Engineer: The target is a bacterial antibiotic biosynthesis monooxygenase: MLVNLVFVEVKPDKREEFRFATFANAAESRKESGIARFDVLEEKAEPFRFVLIEVFRDTEAEKKHKETAHYKKWRETVEPMMADDRKSVSCLSIDPPDPEW

The starting minibinder is: NRKPITQAEAEEHIAYFKANARGKKTILNLISSLEVIVDVGRQDMIHEAVDSLKRKVAELAAQ

Co-folded model of the target and the binder:
Amino acid sequence: MLVNLVFVEVKPDKREEFRFATFANAAESRKESGIARFDVLEEKAEPFRFVLIEVFRDTEAEKKHKETAHYKKWRETVEPMMADDRKSVSCLSIDPPDPEW
Amino acid sequence: NRKPITQAEAEEHIAYFKANARGKKTILNLISSLEVIVDVGRQDMIHEAVDSLKRKVAELAAQ
């Protein structure tokens, strides 16, 4: 699996709006057959910092995700809410095996 | 435990928020998010989004 860890810091007064927009995008993303998981986390101590765990079956699935209307809407909606550029770490899964994701 | 919001009640809330958004992008974006949240059916998120929109619309009306 291709696993992206996405780190987002939002402006404190935009935290609530970011949570709702990102929840909505995650729900739509889970409908994509190429996405095994799409998790939304907030940092316990600093809840204006978020972690997204995006699990794609392959690189083509990631490309298709970025072409969706819900992804493009999310990007446009949340970009002004960010306090800094989002950061990501692109990973390949080792465990569990692909059918267990 | 708060009383669950039914689909019909959620649709009434959405109609109210749309009628009172006054073109504000922040409010329109929250309404779009609520529509998806209602479809998912997560009651905790529905309540939070409805509460947030009530506050935003009330703030707009006070300006």
């Amino acid at each position: 699996m291709l696993v992206n860890l996405v780190f987002v810091e939002v402006k404190p007064d935009k935290r609530e709006e970011f949570r709702f927009a990102t929840f909505a995008n995650a729900a739509e993303s889970r409908k994509e057959s190429g996405i095994a998981r799409f998790d939304v986390l907030e940092e316990k101590a600093e809840p204006f910092r978020f972690v997204l765990i995006e699990v794609f079956r392959d690189t083509e699935a990631e490309k298709k995700h970025k072409e969706t209307a819900h992804y493009k809407k999310w990007r446009e909606t949340v970009e002004p809410m960010m306090a800094d550029d989002r950061k990501s770490v692109s990973c390949l899964s080792i465990d569990p095996p692909d059918p267990e994701w | 435990n708060r009383k669950p919001i039914t689909q019909a009640e959620a649709e009434e809330h959405i109609a109210y928020f749309k009628a009172n958004a006054r073109g504000k992008k922040t409010i329109l974006n929250l309404i779009s998010s609520l529509e998806v949240i209602v479809d998912v059916g997560r009651q905790d998120m529905i309540h939070e989004a409805v509460d947030s929109l009530k506050r935003k619309v009330a703030e707009l009306a006070a300006q």

Where does it sit?

Analyst: Its second and third helices cover a mostly helical site, with target Phe20, Phe23 and Ala24 forming a nonpolar patch bordered by Glu16, Glu17 and Arg19. All structures here, and every verdict on binding, come from computation rather than measurement.

Engineer: Does binding survive S32E/M45W intact?

Analyst: Yes, it is predicted to improve, making this the working design. Binder Ser32 only grazes target Lys73, whereas glutamate forms a salt bridge. Binder Trp45 keeps methionine's contacts with target Phe20 and Phe23 and adds Arg19. Either mutation could be responsible.

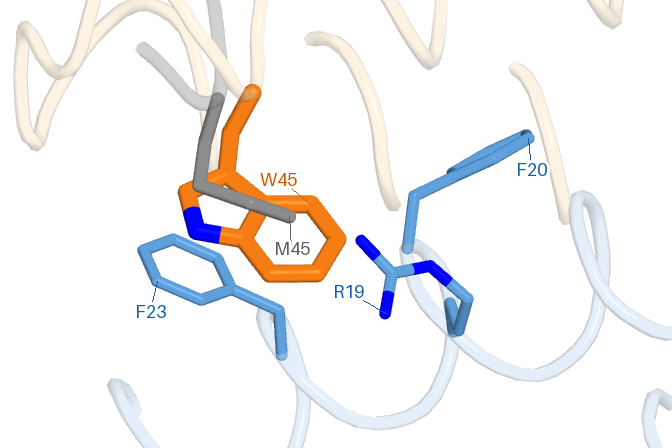
M45W beside target Arg19, Phe20 and Phe23, with the old side chain gray, the new orange and target residues blue. Only one of the repeated predictions is pictured each time, with dashes for its possible hydrogen bonds; the text follows the consensus of the predictions, so the two can differ.

Engineer: Is K56N enhancing, neutral or detrimental?

Analyst: Strongly detrimental, by prediction. Binder Lys56, on helix 3, pairs with target Glu17 despite the nearby positive Lys14. Short, uncharged asparagine makes no lasting contact, so the salt bridge probably outweighs that repulsion.

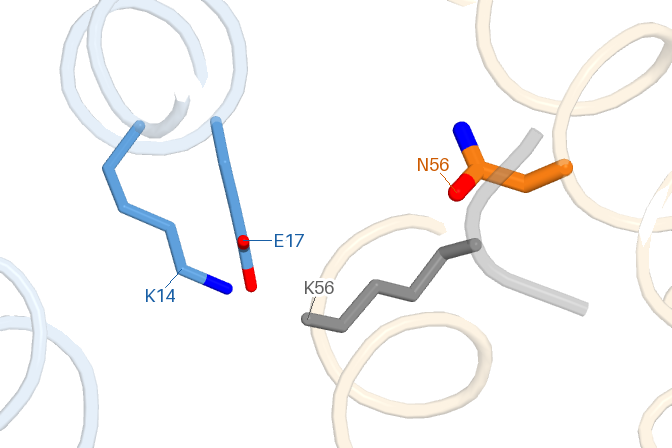
K56N with target Lys14 and Glu17.

Engineer: Is the L30M version a better binder than the working design?

Analyst: No, it is expected to be much poorer. Binder Leu30, on helix 2, nestles against target Glu17, Phe20 and Thr77. Methionine yields no reliable pose, hinting that leucine's branched shape matters.

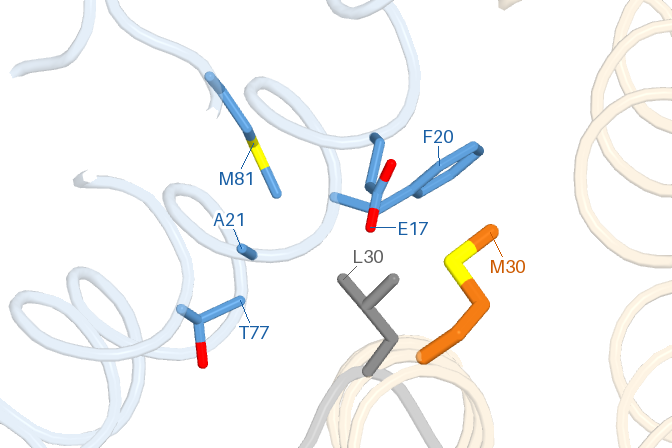
L30M among target Glu17, Phe20, Ala21, Thr77 and Met81.

Engineer: Would S33Y hurt binding?

Analyst: Yes, it is predicted to hurt badly. Binder Ser33 lies against target Phe20 from helix 2. The tyrosine variant cannot be placed with confidence, so contacts offer no explanation.

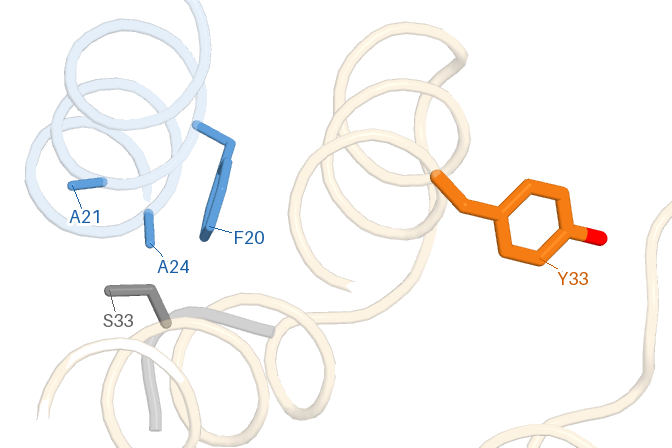
S33Y laid onto the earlier pose, near target Phe20, Ala21 and Ala24.

Engineer: Is T26E favourable or unfavourable?

Analyst: Favourable in the prediction, and it joins the working design. Binder Thr26, on helix 2, has no stable partner. The longer, negative glutamate reaches target Lys14, and that salt bridge plausibly explains the gain.

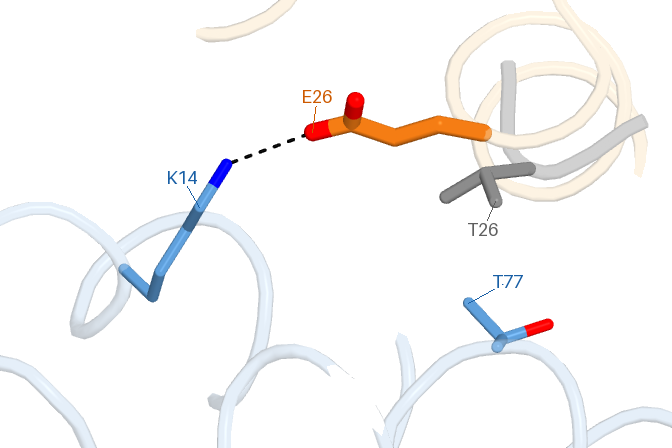
T26E with target Lys14 and Thr77.

Engineer: Does binding come through A49Y intact?

Analyst: No, modelled binding weakens sharply. Binder Ala49, on helix 3, sits against target Phe20. Tyrosine gives no dependable pose, probably because there is too little room.

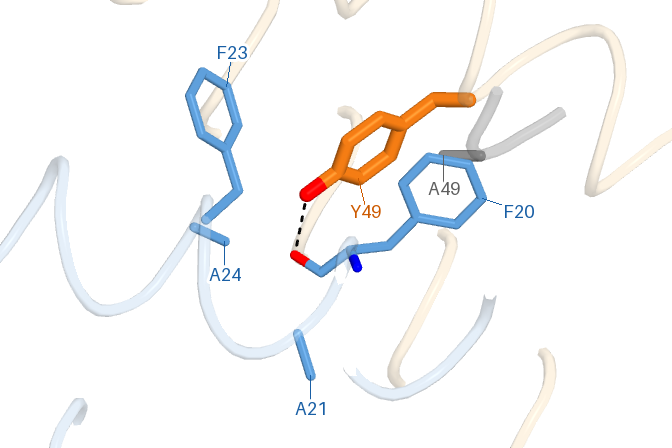
A49Y near target Phe20, Ala21, Phe23 and Ala24.

Engineer: How would you classify S33Y/S52T?

Analyst: As highly detrimental to predicted affinity. Binder Tyr33 now extends beyond target Phe20 to Ala21, Ala24, Lys73 and Thr77, and hydrogen-bonds to the Trp74 backbone. Binder Thr52 touches Phe20, as serine does. The extra contacts don't explain the loss, though tyrosine's showing alone makes it the suspect.

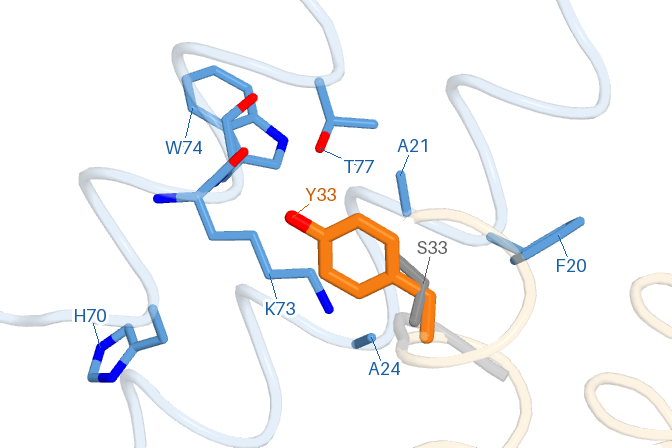
S33Y with target Phe20, Ala21, Ala24, Lys73, Trp74 and Thr77.

Engineer: Does E32T/R55Y make a better binder?

Analyst: No, a far poorer one, as computed. Binder Glu32 and Arg55 form salt bridges with target Lys73 and Glu16, respectively. Neither neutral replacement holds a contact, and this trial cannot separate the two costs.

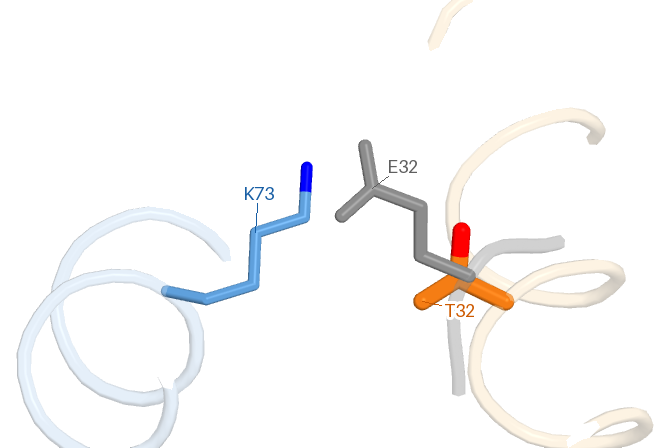
E32T beside target Lys73.

Engineer: Would K25R/A49W harm the interaction?

Analyst: Yes, severe harm is predicted, with no trustworthy pose. Binder Lys25 pairs with target Glu76, which arginine could do in principle. Tryptophan replacing binder Ala49 against target Phe20 seems the likelier problem, given the result with tyrosine.

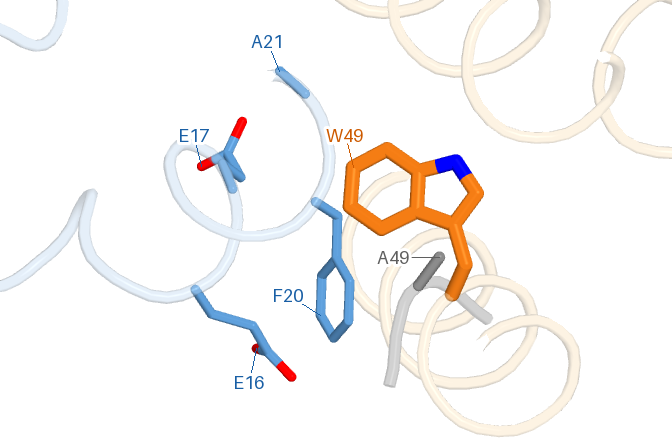
A49W near target Glu16, Glu17, Phe20 and Ala21.

Engineer: Is E26T/L34M favourable for binding?

Analyst: It is predicted to be very unfavourable, and the pose is uncertain. Threonine removes the charge pairing binder Glu26 with target Lys14, while binder Leu34 has no regular target contact. Earlier designs find a pose with Thr26, so methionine may contribute too.

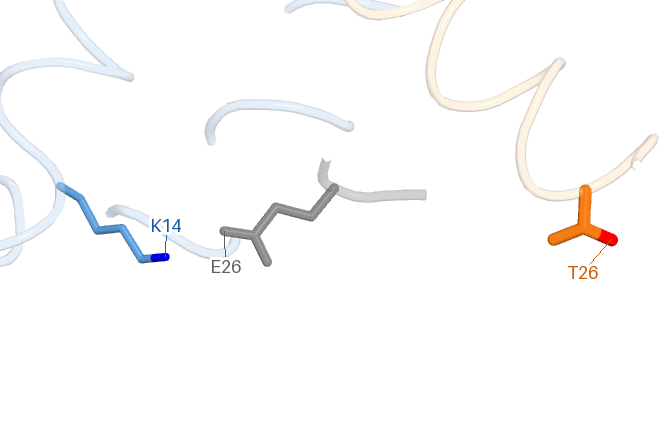
E26T laid onto the earlier pose, beside target Lys14.

Engineer: Does binding withstand L53F/R55E?

Analyst: No, it is expected to weaken greatly. On helix 3, binder Leu53 rests on target Phe20, which phenylalanine merely brushes, and binder Leu30 and Ser33 lose that ring too. Reversing binder Arg55's charge also removes its bridge to target Glu16. Both mutations may cost.

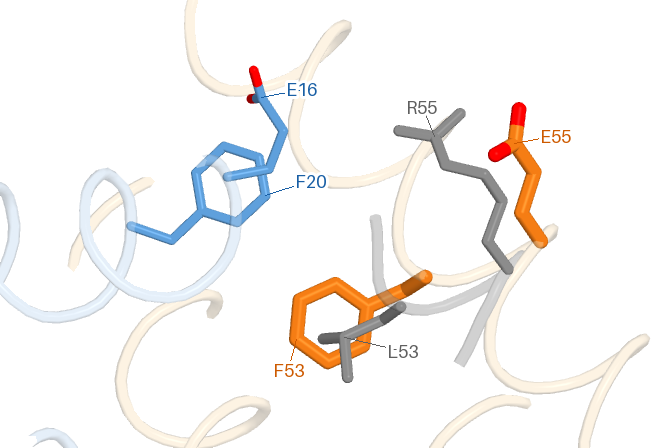
L53F/R55E with target Glu16 and Phe20.

Engineer: Enhancing, neutral or detrimental: K24D/S52T?

Analyst: Enhancing, by prediction, so both enter the working design. Binder loop position 24 has no steady target contact with either residue. Binder Thr52, a methyl larger than serine, keeps target Phe20 and adds Glu16 and Glu17. Snugger packing is plausible, but neither mutation is isolated.

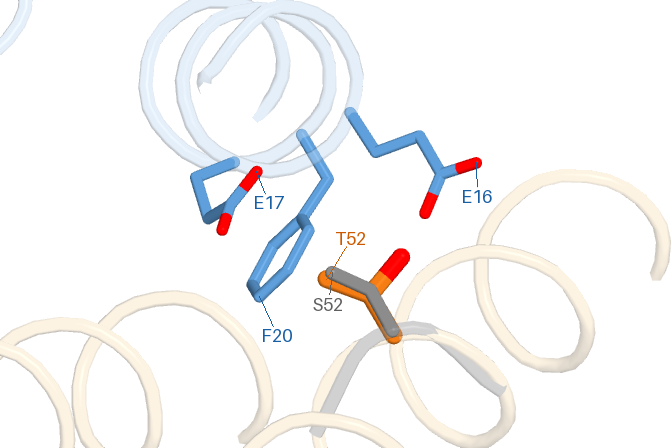
S52T with target Glu16, Glu17 and Phe20.

Engineer: Does L30I/I37V outperform the working design?

Analyst: No, its predicted binding is much poorer. Isoleucine at binder position 30 loses leucine's contact with target Thr77. Further along helix 2, binder Ile37 spans target Phe20, Phe23 and Ala24, whereas the shorter valine reaches only Phe23. Both apparently loosen the nonpolar fit.

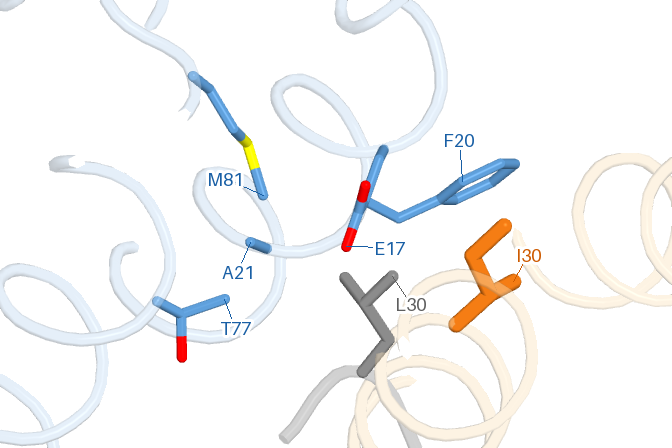
L30I among target Glu17, Phe20, Ala21, Thr77 and Met81.

Engineer: Would S33F hurt?

Analyst: No, little effect is expected, and the working design keeps serine. Binder Phe33 retains target Phe20 and adds Ala21, Ala24, Lys73, Trp74 and Thr77, though binder Glu32 stops packing against Lys73. A ring evidently can fit, so tyrosine's trouble may be its hydroxyl, although the surrounding designs differ.

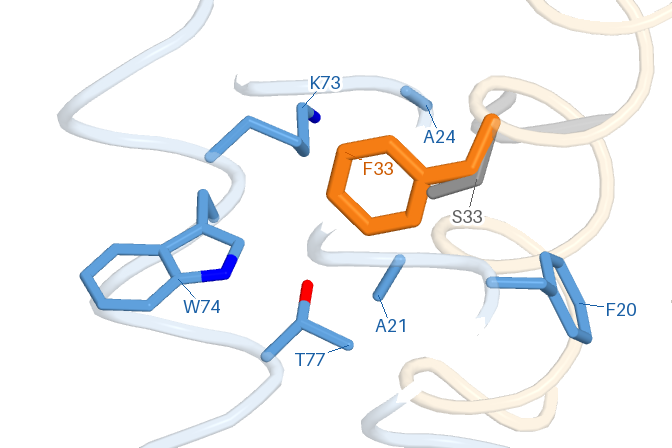
S33F with target Phe20, Ala21, Ala24, Lys73, Trp74 and Thr77.

Engineer: Is A49I favourable or unfavourable?

Analyst: Markedly unfavourable in the model. Like alanine, binder Ile49 touches target Phe20, but binder Asn29 loses its hydrogen bond to target Glu76 and its packing against Lys73. The added bulk may shift the helices.

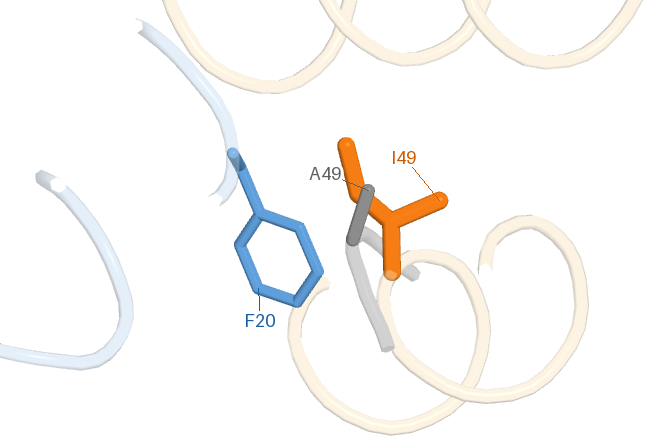
A49I against target Phe20.

Engineer: Does V36P/W45R leave binding intact?

Analyst: No, predicted binding falls steeply. Binder Pro36 keeps valine's contacts with target Ala24 and Glu28, but proline tends to disrupt helices. Binder Arg45 keeps only target Phe23, giving up tryptophan's hold on Arg19 and Phe20. Either could explain it.

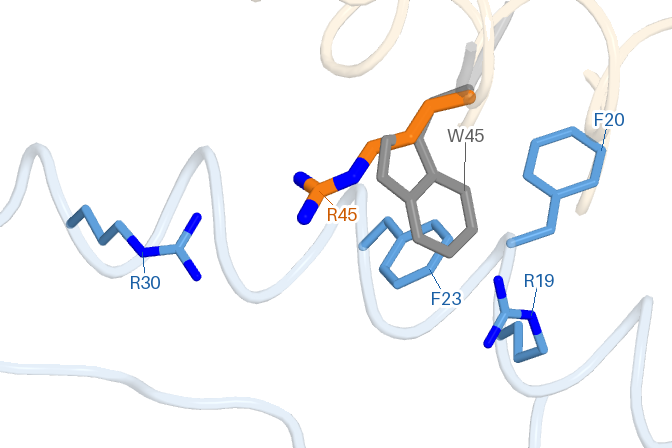
W45R with target Arg19, Phe20, Phe23 and Arg30.

Engineer: How does N29Q/I37F classify?

Analyst: As very detrimental, computationally. Binder Asn29 hydrogen-bonds to target Lys73 and Glu76, and the longer glutamine loses both, touching only Thr77. Binder Phe37 meets the same target residues as isoleucine. The lost bonds are the visible cost, but the ring's bulk could also matter.

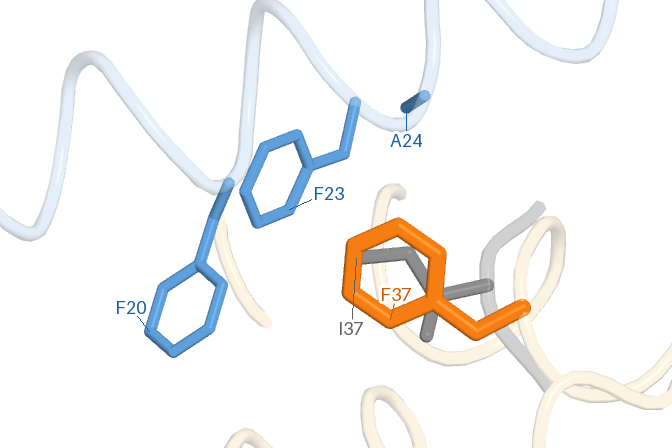
I37F against target Phe20, Phe23 and Ala24.

Engineer: Which design is best overall?

Analyst: The one carrying K24D/T26E/S32E/M45W/S52T, predicted to bind far better than the start, with a confidently modelled interface: NRKPITQAEAEEHIAYFKANARGDKEILNLIESLEVIVDVGRQDWIHEAVDTLKRKVAELAAQ

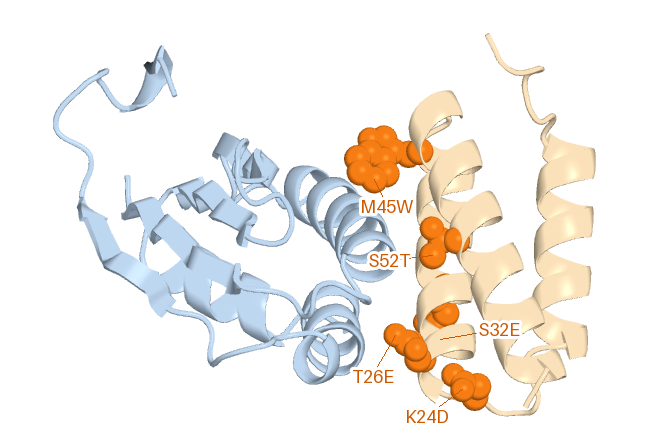
The final complex, with the target pale blue, the binder pale orange and side chains differing from the start as orange spheres.

Engineer: What does this target want from a binder?

Analyst: The predictions favour a close-fitting cover over target Phe20 and Phe23: binder Leu30, Ile37, Trp45 and Leu53, with tiny Ala49 and modest Thr52. Binder position 33 accepts serine or phenylalanine.

Around that core they favour complementary charges: binder Glu26 for target Lys14, Glu32 for Lys73, Glu48 for Arg19, and Arg55 and Lys56 for the acidic Glu16 and Glu17 patch. Binder Asn29 adds hydrogen bonds to target Lys73 and Glu76. Several of these preferences rest on paired mutations, and Glu48 on its contact alone.

On the binder, the predictions argue against bulk at 49, tyrosine at 33, reshaping Leu30, and removing the charges that form salt bridges.